Nanobody design against an HTH lysR-type domain-containing protein

The target is an HTH lysR-type domain-containing protein from a Thorarchaeota archaeon.

Target sequence: MEIVRSLRPRWKLWLEKSGVYVFGLGAYTLLRAIQKTGSLSEGARLAGMSYRYAWGVVRKIEKQLGVKLIETHRGGAVGGGGATVTEAALELMSVFSKIGDEFERVAARTFPRD

Starting nanobody, numbered sequentially along the chain: EVQLQASGGGLVQAGGSLRLSCAASGRTSTIGAMAWFRQAPGKEREFVTAISRYGVSKSYTDSVKGRFTISRDNAKNTVYLEMNSLKPEDTAVYYCATDKDLGFSIDIIELFIDYWGQGTQVTVSS

A model of the two together, with the target as the first chain:
């Protein structure tokens, strides 16, 4: 259909628990940045967040799910305190990425363009 | 491991066109979004364009919008960069890049590049 070929879908993805927002692209980006840098402060900076805001994002999800998403420790490799993402965080990131990839696959089939 | 091989560079007059290719090999099932970067002499490597795993989303740096087109052929594990209306300012070594497993969002690909290709030289003469 010609009109559909002129359109491109855009979408946002987030995960909810009992109808309440829990996890979206911002949290994904932060956790991945912490994983890359080994530091919450550097991860926050890389993700475009203040340190305080980034902590709020993490703590809120941890409270909602009853699991830790990061483990902090003194004397991390980059100096100051360090942080690592937990297995729970990795699982959330993986599920989020897989669902996003499936949406893109469907969108590509529905809006075929070269 | 993923290996990326960029090709198609060369010398072209201003206003001319070139088509770059980046072929991926190795563990290609993990390849998601792909990007082109470039590095001009004496400058830092900069983002040029990216394409999502299935081509739904594309982004371009402002200086190349309307002149460059990114595309991909997943059956060949290859991404292409069609460069038209080339300017001397486009002279650079062009690198293709990808990260592991990120396929749907190109907004953050620049933060997480895991694999870089060898560069291919593009020279645009006035």
């Amino acid at each position: 259909m010609e009109i559909v070929r002129s359109l491109r879908p855009r979408w946002k993805l987030w995960l909810e628990k009992s109808g309440v927002y829990v996890f979206g692209l911002g949290a994904y980006t932060l956790l991945r940045a912490i994983q890359k840098t080994g530091s919450l402060s550097e991860g926050a900076r890389l993700a475009g967040m203040s340190y305080r805001y980034a902590w709020g994002v993490v703590r809120k999800i941890e409270k909602q799910l009853g699991v830790k998403l990061i483990e902090t420790h003194r004397g991390g490799a980059v100096g100051g305190g360090g942080a690592t993402v937990t297995e729970a965080a990795l699982e959330l990131m993986s599920v989020f990425s897989k669902i996003g990839d499936e949406f893109e696959r469907v969108a590509a089939r529905t809006f075929p363009r070269d | 491991e993923v290996q990326l091989q960029a090709s198609g560079g060369g010398l072209v007059q201003a206003g001319g066109s070139l088509r770059l290719s980046c072929a991926a090999s190795g563990r290609t099932s993990t390849i998601g979004a792909m990007a082109w970067f470039r590095q001009a002499p004496g400058k830092e490597r900069e983002f040029v364009t990216a394409i999502s795993r299935y081509g739904v989303s594309k982004s371009y740096t402002d200086s190349v919008k309307g002149r460059f087109t990114i595309s991909r052929d997943n059956a060949k594990n290859t991404v292409y960069l069609e460069m038209n209306s080339l300017k001397p300012e486009d002279t650079a070594v062009y690198y293709c890049a990808t990260d592991k497993d990120l396929g749907f969002s190109i907004d953050i690909i620049e933060l997480f590049i895991d694999y870089w290709g060898q560069g291919t030289q593009v020279t645009v003469s006035s």

All structures and changes in binding described here come from computation, and none has been measured.

Trial 1 applies p.Gly103Asn + p.Phe104Tyr + p.Ser105Val + p.Phe112Gln to CDR3 of the starting nanobody, the first working design. Phe104 rests against target Trp11, Phe96, Gly100 and Glu104, and Phe112 against target Thr29, Arg32 and Ala33, while Gly103 and Ser105 only graze the surface. The set is predicted to be very harmful. No reliable pose emerges; adding polar groups at two nonpolar contacts may be the cause.

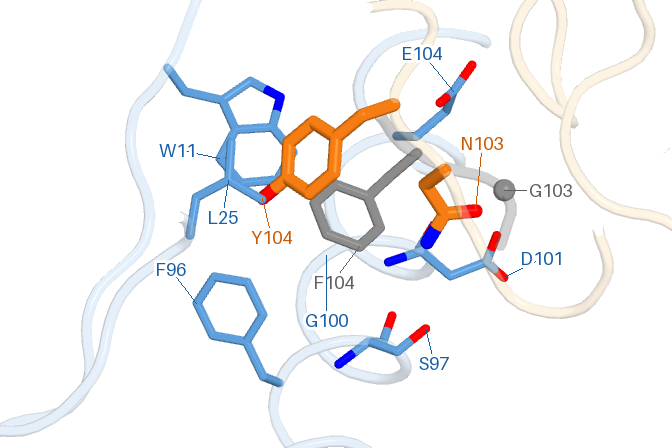
Binder p.Phe104Tyr and p.Gly103Asn laid onto the earlier pose near target Trp11, Phe96 and Glu104, with old side chains gray, new ones orange and target residues blue. In every panel, a dashed line is a polar contact in that particular model; the description keeps to bonds found in a majority of the models.

Trial 2 is p.Arg53Asn + p.Phe112Gly + p.Asp114Ser. Arg53 in CDR2 lies against target Asp101, while Phe112 and Asp114 both meet target Arg32, the latter through a salt bridge. The variant comes out far behind in the prediction and cannot be placed with confidence. Removing both a ring and a countercharge from target Arg32 plausibly loosens that end of the interface.

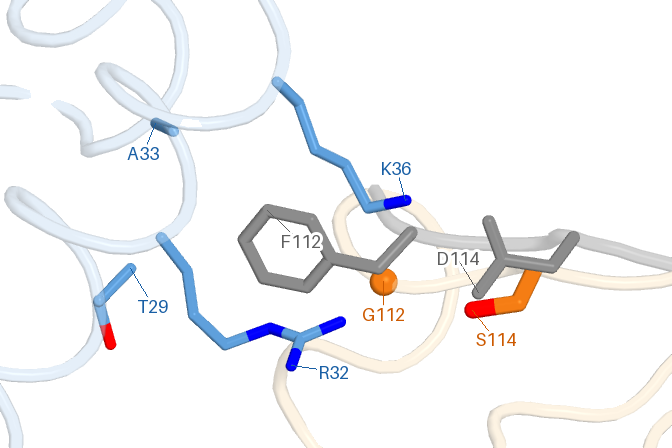
Binder p.Phe112Gly and p.Asp114Ser beside target Thr29, Arg32, Ala33 and Lys36.

Trial 3 combines p.Tyr54Arg + p.Leu102Tyr + p.Ile108Trp. Tyr54 in CDR2 leans on target Glu104 and Arg105, with a backbone hydrogen bond to the glutamate. Leu102 and Ile108 in CDR3 both touch target Tyr28. The combination is computed to be strongly unfavorable, again with an uncertain pose. Two larger rings might crowd that target tyrosine.

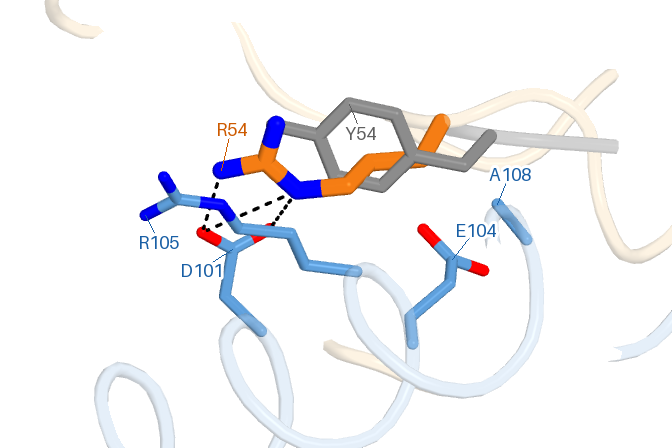
Binder p.Tyr54Arg near target Asp101, Glu104, Arg105 and Ala108.

Trial 4, p.Tyr54Asn + p.Ser57Met + p.Phe112Met, replaces the rings lying on target Arg105 and Arg32, along with a CDR2 serine that skims target Arg10 and Glu104. It is predicted to be very harmful. Without a dependable pose, the loss cannot be traced to any one mutation.

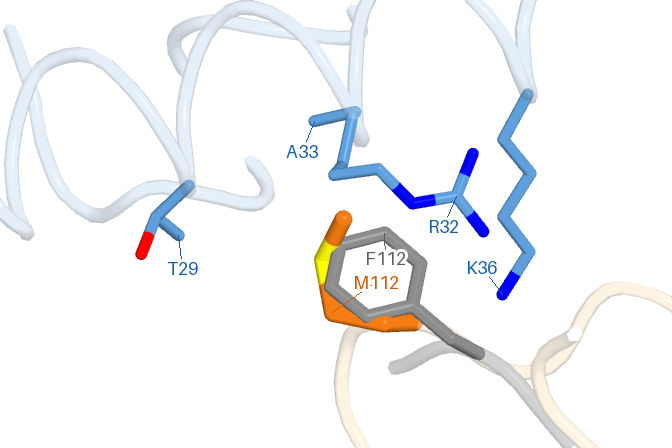
Binder p.Phe112Met beside target Thr29, Arg32, Ala33 and Lys36.

Trial 5 makes p.Arg53Lys + p.Val56Tyr + p.Phe112Tyr. Besides Arg53 and Phe112, it alters CDR2 Val56, which sits among target Pro9, Glu104, Ala107 and Ala108. This variant comes out behind in the prediction. Lys53 forms a salt bridge with target Asp101, and Tyr56 reaches further, to target Arg8, Trp11 and Arg113. Tyr112 hydrogen-bonds to target Thr29 but leaves target Ala33, and binder Ile108 loses target Tyr28. Disturbed CDR3 packing may outweigh the added contacts.

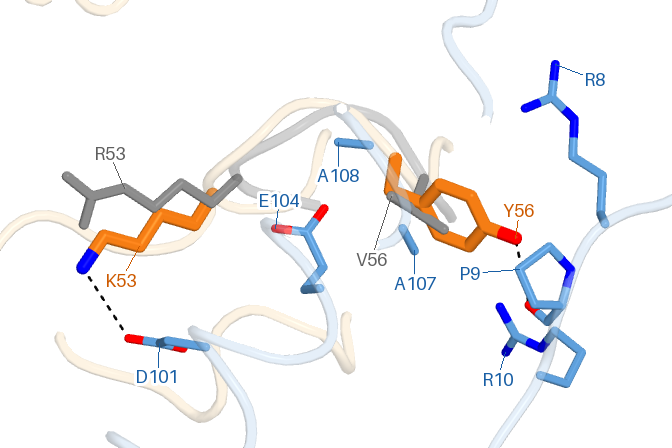
Binder p.Val56Tyr and p.Arg53Lys with target Arg8, Pro9, Asp101 and Glu104.

Trial 6 takes p.Tyr54Arg alone, replacing the ring on target Glu104 and Arg105. The mutation is predicted to be harmless, though no improvement, and is not kept. Arg54 retains those contacts and adds a salt bridge to target Asp101, a gain perhaps cancelled as binder Gly55 and Val56 lose their backbone bonds to target Glu104. This suggests that the loss in trial 3 depends on the mutations at binder positions 102 and 108.

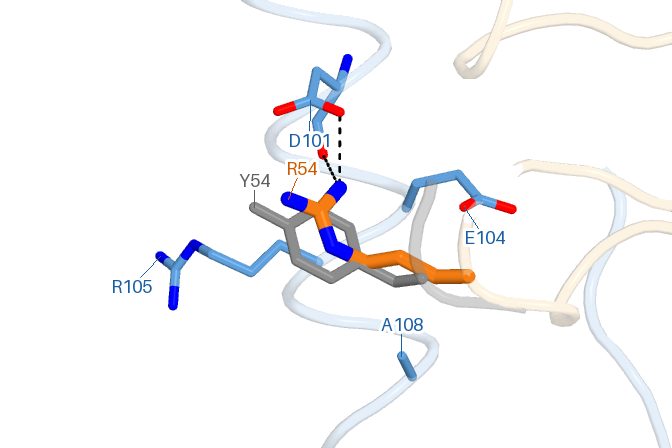
Binder p.Tyr54Arg with target Asp101, Glu104, Arg105 and Ala108.

Trial 7 is p.Tyr54Val + p.Val56Thr + p.Leu111Gly. Tyr54 and Val56 each make a backbone hydrogen bond to target Glu104, and CDR3 Leu111 makes one to target Lys36. The result is computed to be strongly unfavorable. All those bonds disappear, as does the one from binder Gly55, and Thr56 packs only against target Ala108. Binder Ser57 picks up a bond to target Glu104, but the shorter or more polar side chains seem to unseat CDR2.

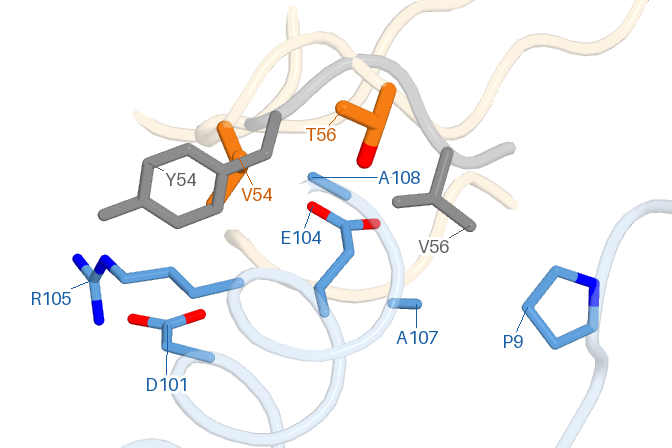
Binder p.Val56Thr and p.Tyr54Val near target Pro9, Glu104, Arg105 and Ala108.

Trial 8 makes the single mutation p.Asp101Gly in CDR3, where the aspartate only brushes target Ser97. It is predicted to be helpful, and the variant becomes the working design. The Gly101 backbone hydrogen-bonds to target Ser97, and binder Ile108 gains target Leu25, although binder Leu111 loses its bond to target Lys36. Shedding a largely unpartnered charge probably lets the loop settle against the helix.

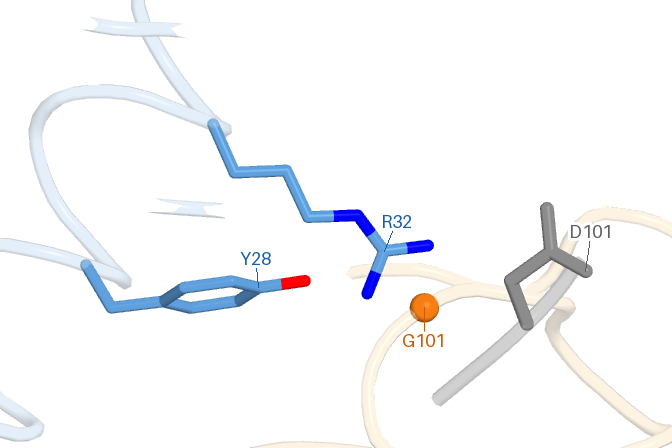
Binder p.Asp101Gly near target Tyr28 and Arg32, with the old binder laid onto the new pose.

Trial 9 tests p.Tyr54Val + p.Phe104Ile + p.Phe112Lys. These three rings lie respectively on target Glu104 and Arg105, on the patch around target Phe96 and Gly100, and on target Thr29, Arg32 and Ala33. The variant comes out far behind in the prediction, with no trustworthy pose. Losing all three rings is a likely reason, and Lys112 would also bring a positive charge near target Arg32.

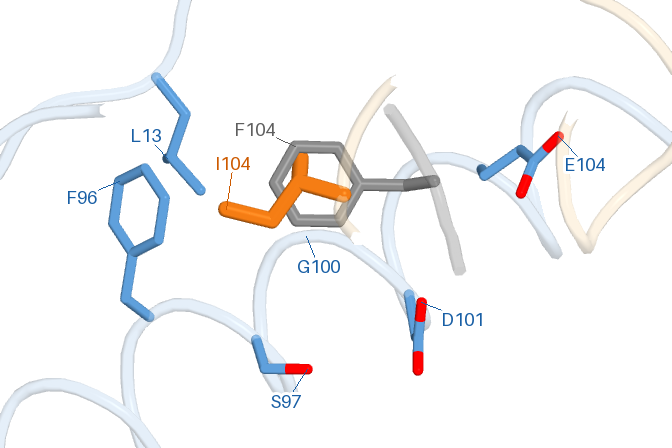
Binder p.Phe104Ile laid onto the earlier pose near target Leu13, Phe96 and Gly100.

Trial 10 is p.Gly32Leu + p.Gly101Asp + p.Phe104His + p.Ile108Ala. Gly32 in CDR1 has no stable contact, Gly101 bonds to target Ser97, Phe104 covers target Phe96 and Gly100, and Ile108 touches target Leu25 and Tyr28. Together the mutations are computed to be strongly unfavorable. His104 no longer reaches target Phe96, and neither Ala108 nor Leu32 engages the target. The restored aspartate keeps the backbone bond and pairs with target Lys36, so lost nonpolar packing may be the larger problem.

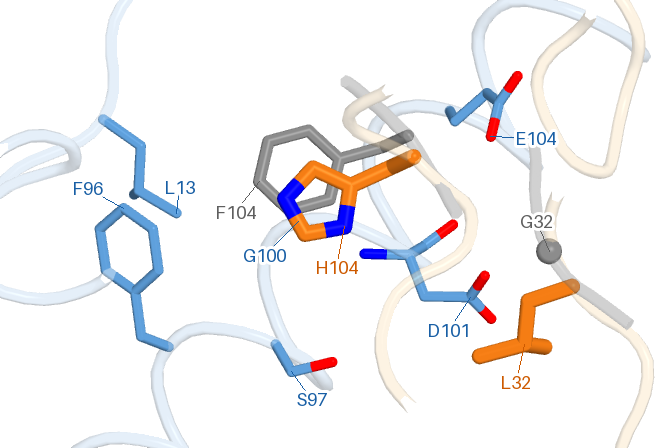
Binder p.Phe104His and p.Gly32Leu with target Phe96, Ser97, Gly100 and Asp101.

Trial 11 introduces p.Gly32Lys + p.Phe104Trp + p.Ser105Tyr, at the free CDR1 glycine, the ring on target Phe96 and a serine just within reach of target Leu25. The set comes out ahead in the prediction, and all three mutations enter the working design. Lys32 forms a salt bridge with target Asp101 and a hydrogen bond to target Ser97. Trp104 extends to target Trp11 and Leu13, and Tyr105 packs against target Leu25 as binder Ile108 withdraws. Charge pairing and broader nonpolar cover could both contribute.

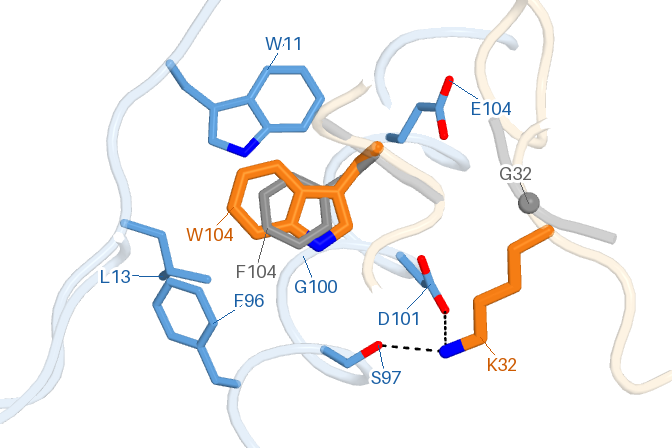
Binder p.Phe104Trp and p.Gly32Lys with target Trp11, Leu13, Ser97 and Asp101.

Trial 12 applies p.Thr30Ser + p.Lys58Thr + p.Trp104Phe + p.Ile108Thr. Trp104 is the only substantial contact among them: CDR1 Thr30 is free, CDR2 Lys58 grazes target Asp114, and Ile108 now just skims target Leu25 and Thr29. The set is predicted to be harmless, without gain, and is not adopted. Phe104 gives up target Leu13 but covers the rest of the patch and makes a backbone bond to target Asp101. Either ring appears to serve, hinting that trial 11 owes much to its other mutations.

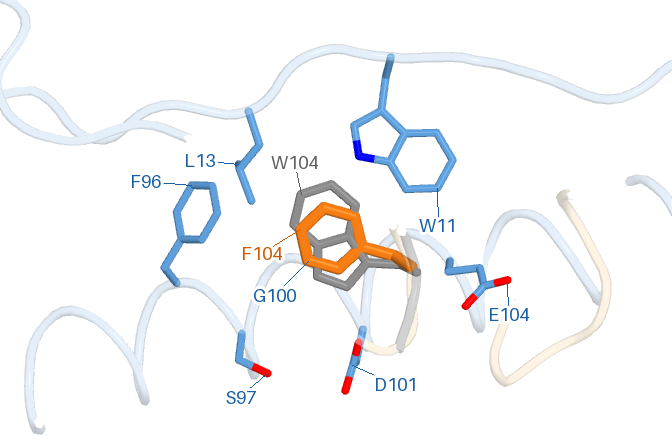
Binder p.Trp104Phe among target Trp11, Leu13, Phe96 and Gly100.

Trial 13 is p.Ser57Asn + p.Gly101Asn + p.Phe112Leu. Ser57 is peripheral, Gly101 bonds to target Ser97, and Phe112 now spans target Thr29, Arg32, Ala33 and Lys36. The variant comes out level in the prediction, so the working design stands. Asn101 keeps the backbone bond and adds contacts with target Tyr28 and Arg32, suggesting that a neutral residue other than glycine can fit. Leu112 loses the ring's packing, perhaps offset by new backbone bonds from binder positions 110 to 112 to target Arg32 and Lys36.

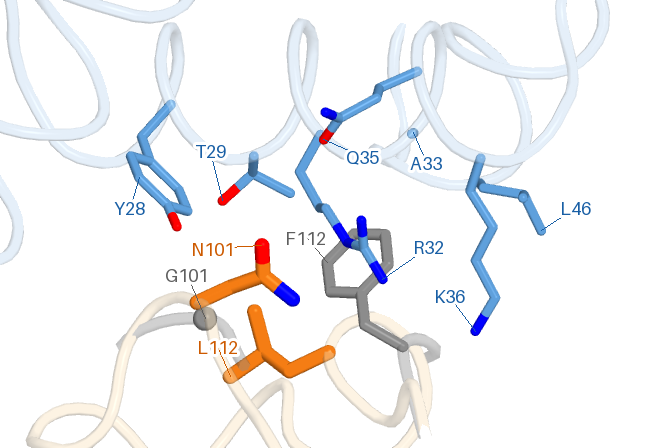
Binder p.Phe112Leu and p.Gly101Asn near target Tyr28, Arg32 and Lys36.

Trial 14 combines p.Val56Ala + p.Tyr105Pro + p.Phe112Leu, changing residues that touch target Pro9, Leu25 and Arg32, respectively. It is computed to be unfavorable. Ala56 falls short of target Pro9, Pro105 still meets target Leu25, and Leu112 packs against only target Arg32 and Lys36. Since Leu112 is tolerated in trial 13, the smaller residue at 56 or the backbone constraint of proline is the likelier cause.

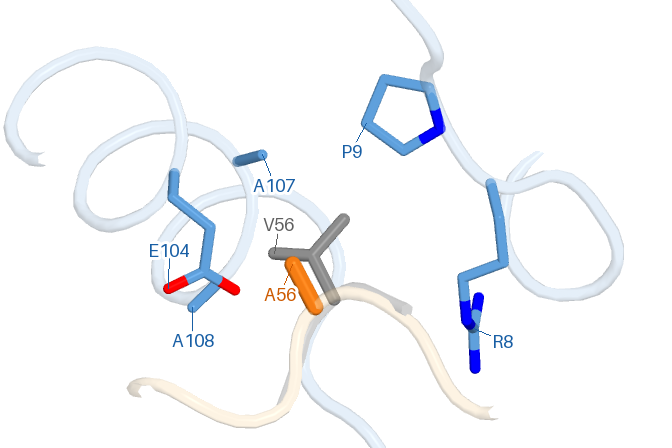
Binder p.Val56Ala near target Pro9, Glu104, Ala107 and Ala108.

Trial 15 makes p.Ser52Phe + p.Tyr54Ser + p.Tyr105Arg + p.Phe112Tyr. Ser52 in CDR2 hydrogen-bonds to target Glu104, while the three rings lie on target Arg105, Leu25 and Arg32, respectively. The prediction puts this variant far behind and gives it no convincing pose. Phenylalanine cannot supply the serine's hydroxyl bond and may crowd CDR2, though any of the mutations could contribute.

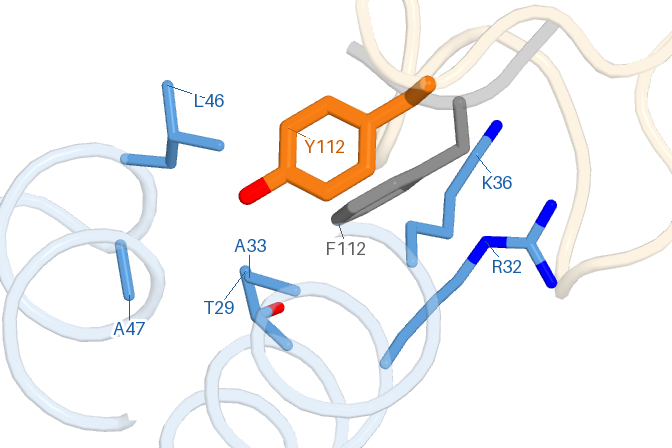
Binder p.Phe112Tyr near target Thr29, Arg32, Ala33 and Lys36.

Trial 16 is p.Ala33Thr + p.Lys58Thr + p.Ile106Val + p.Glu110Arg, spread over all three CDRs. Only Lys58 touches the target, lightly, at Asp114. The set is predicted to be helpful and is carried into the working design. Thr58 grazes target Arg10 and Arg113, and the other three still make no lasting contact. Binder Lys32 and Gly103 gain contacts with target Asp101, while binder Asp107 loses a salt bridge to target Arg10. These shifts do not clearly explain the gain.

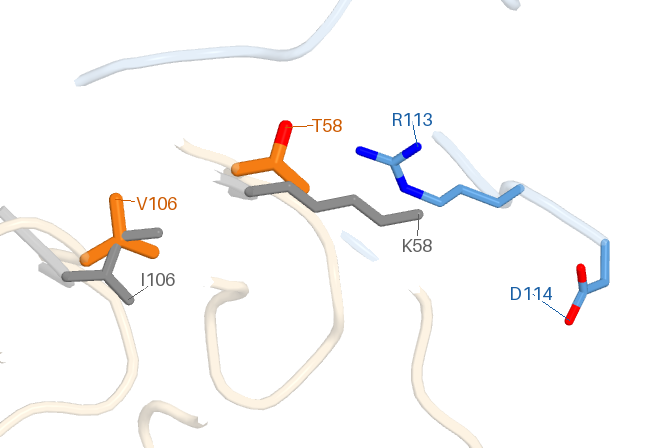
Binder p.Lys58Thr and p.Ile106Val with target Arg113 and Asp114.

Trial 17 tests p.Lys32Leu + p.Tyr54Asp + p.Trp104Tyr. Lys32 holds target Ser97 and Asp101, Tyr54 lies on target Glu104 and Arg105, and Trp104 covers the patch around target Phe96. The variant is computed to be strongly unfavorable. Leu32 loses contact, Asp54 touches only target Ala108, and Tyr104 misses target Leu13 and Phe96. Several backbone bonds also go. Removing a positive charge and adding a negative one probably suits the acidic target helix poorly.

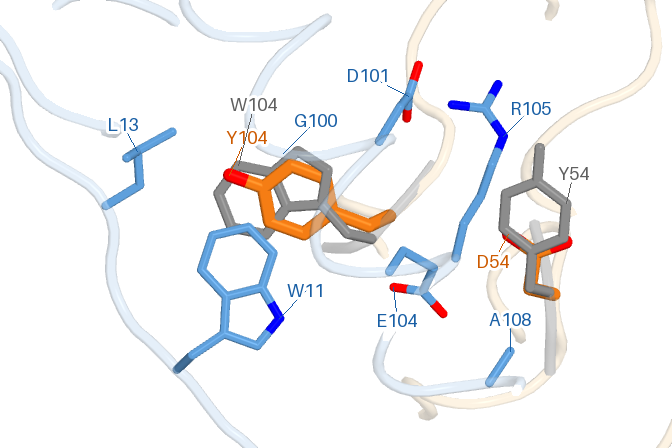
Binder p.Trp104Tyr and p.Tyr54Asp near target Trp11, Asp101, Glu104 and Arg105.

The best design is the one from trial 16, which comes out far ahead of the start in the prediction and has a confidently modelled interface. It carries p.Gly32Lys + p.Ala33Thr + p.Lys58Thr + p.Asp101Gly + p.Phe104Trp + p.Ser105Tyr + p.Ile106Val + p.Glu110Arg.

Final sequence: EVQLQASGGGLVQAGGSLRLSCAASGRTSTIKTMAWFRQAPGKEREFVTAISRYGVSTSYTDSVKGRFTISRDNAKNTVYLEMNSLKPEDTAVYYCATDKGLGWYVDIIRLFIDYWGQGTQVTVSS

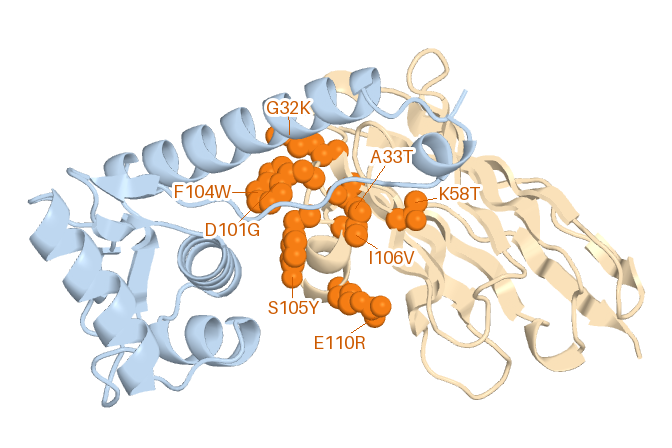
The final complex, with the target pale blue, the binder pale orange and side chains that differ from the start as orange spheres.

Against this target, the predictions favor positive charge facing target Asp101, supplied by binder Lys32 and Arg53, and a CDR2 that holds target Glu104 through Ser52 and the backbone of positions 54 to 56. Binder position 54 does best with a long side chain, tyrosine or arginine, and position 56 with valine.

In CDR3 they favor a small neutral residue at 101 and tryptophan or phenylalanine at 104, over target Trp11, Phe96 and Gly100. The best design also has Leu102 on target Tyr28, Tyr105 on target Leu25, and Phe112 with Asp99 and Asp114 around target Arg32; leucine can be tolerated at 112. Things to avoid are aspartate at binder position 101, short side chains at 54, more polar replacements at 104 or 112, and added bulk at both 102 and 108. Apart from the first, these cautions come from combined mutations and are less certain for any single position.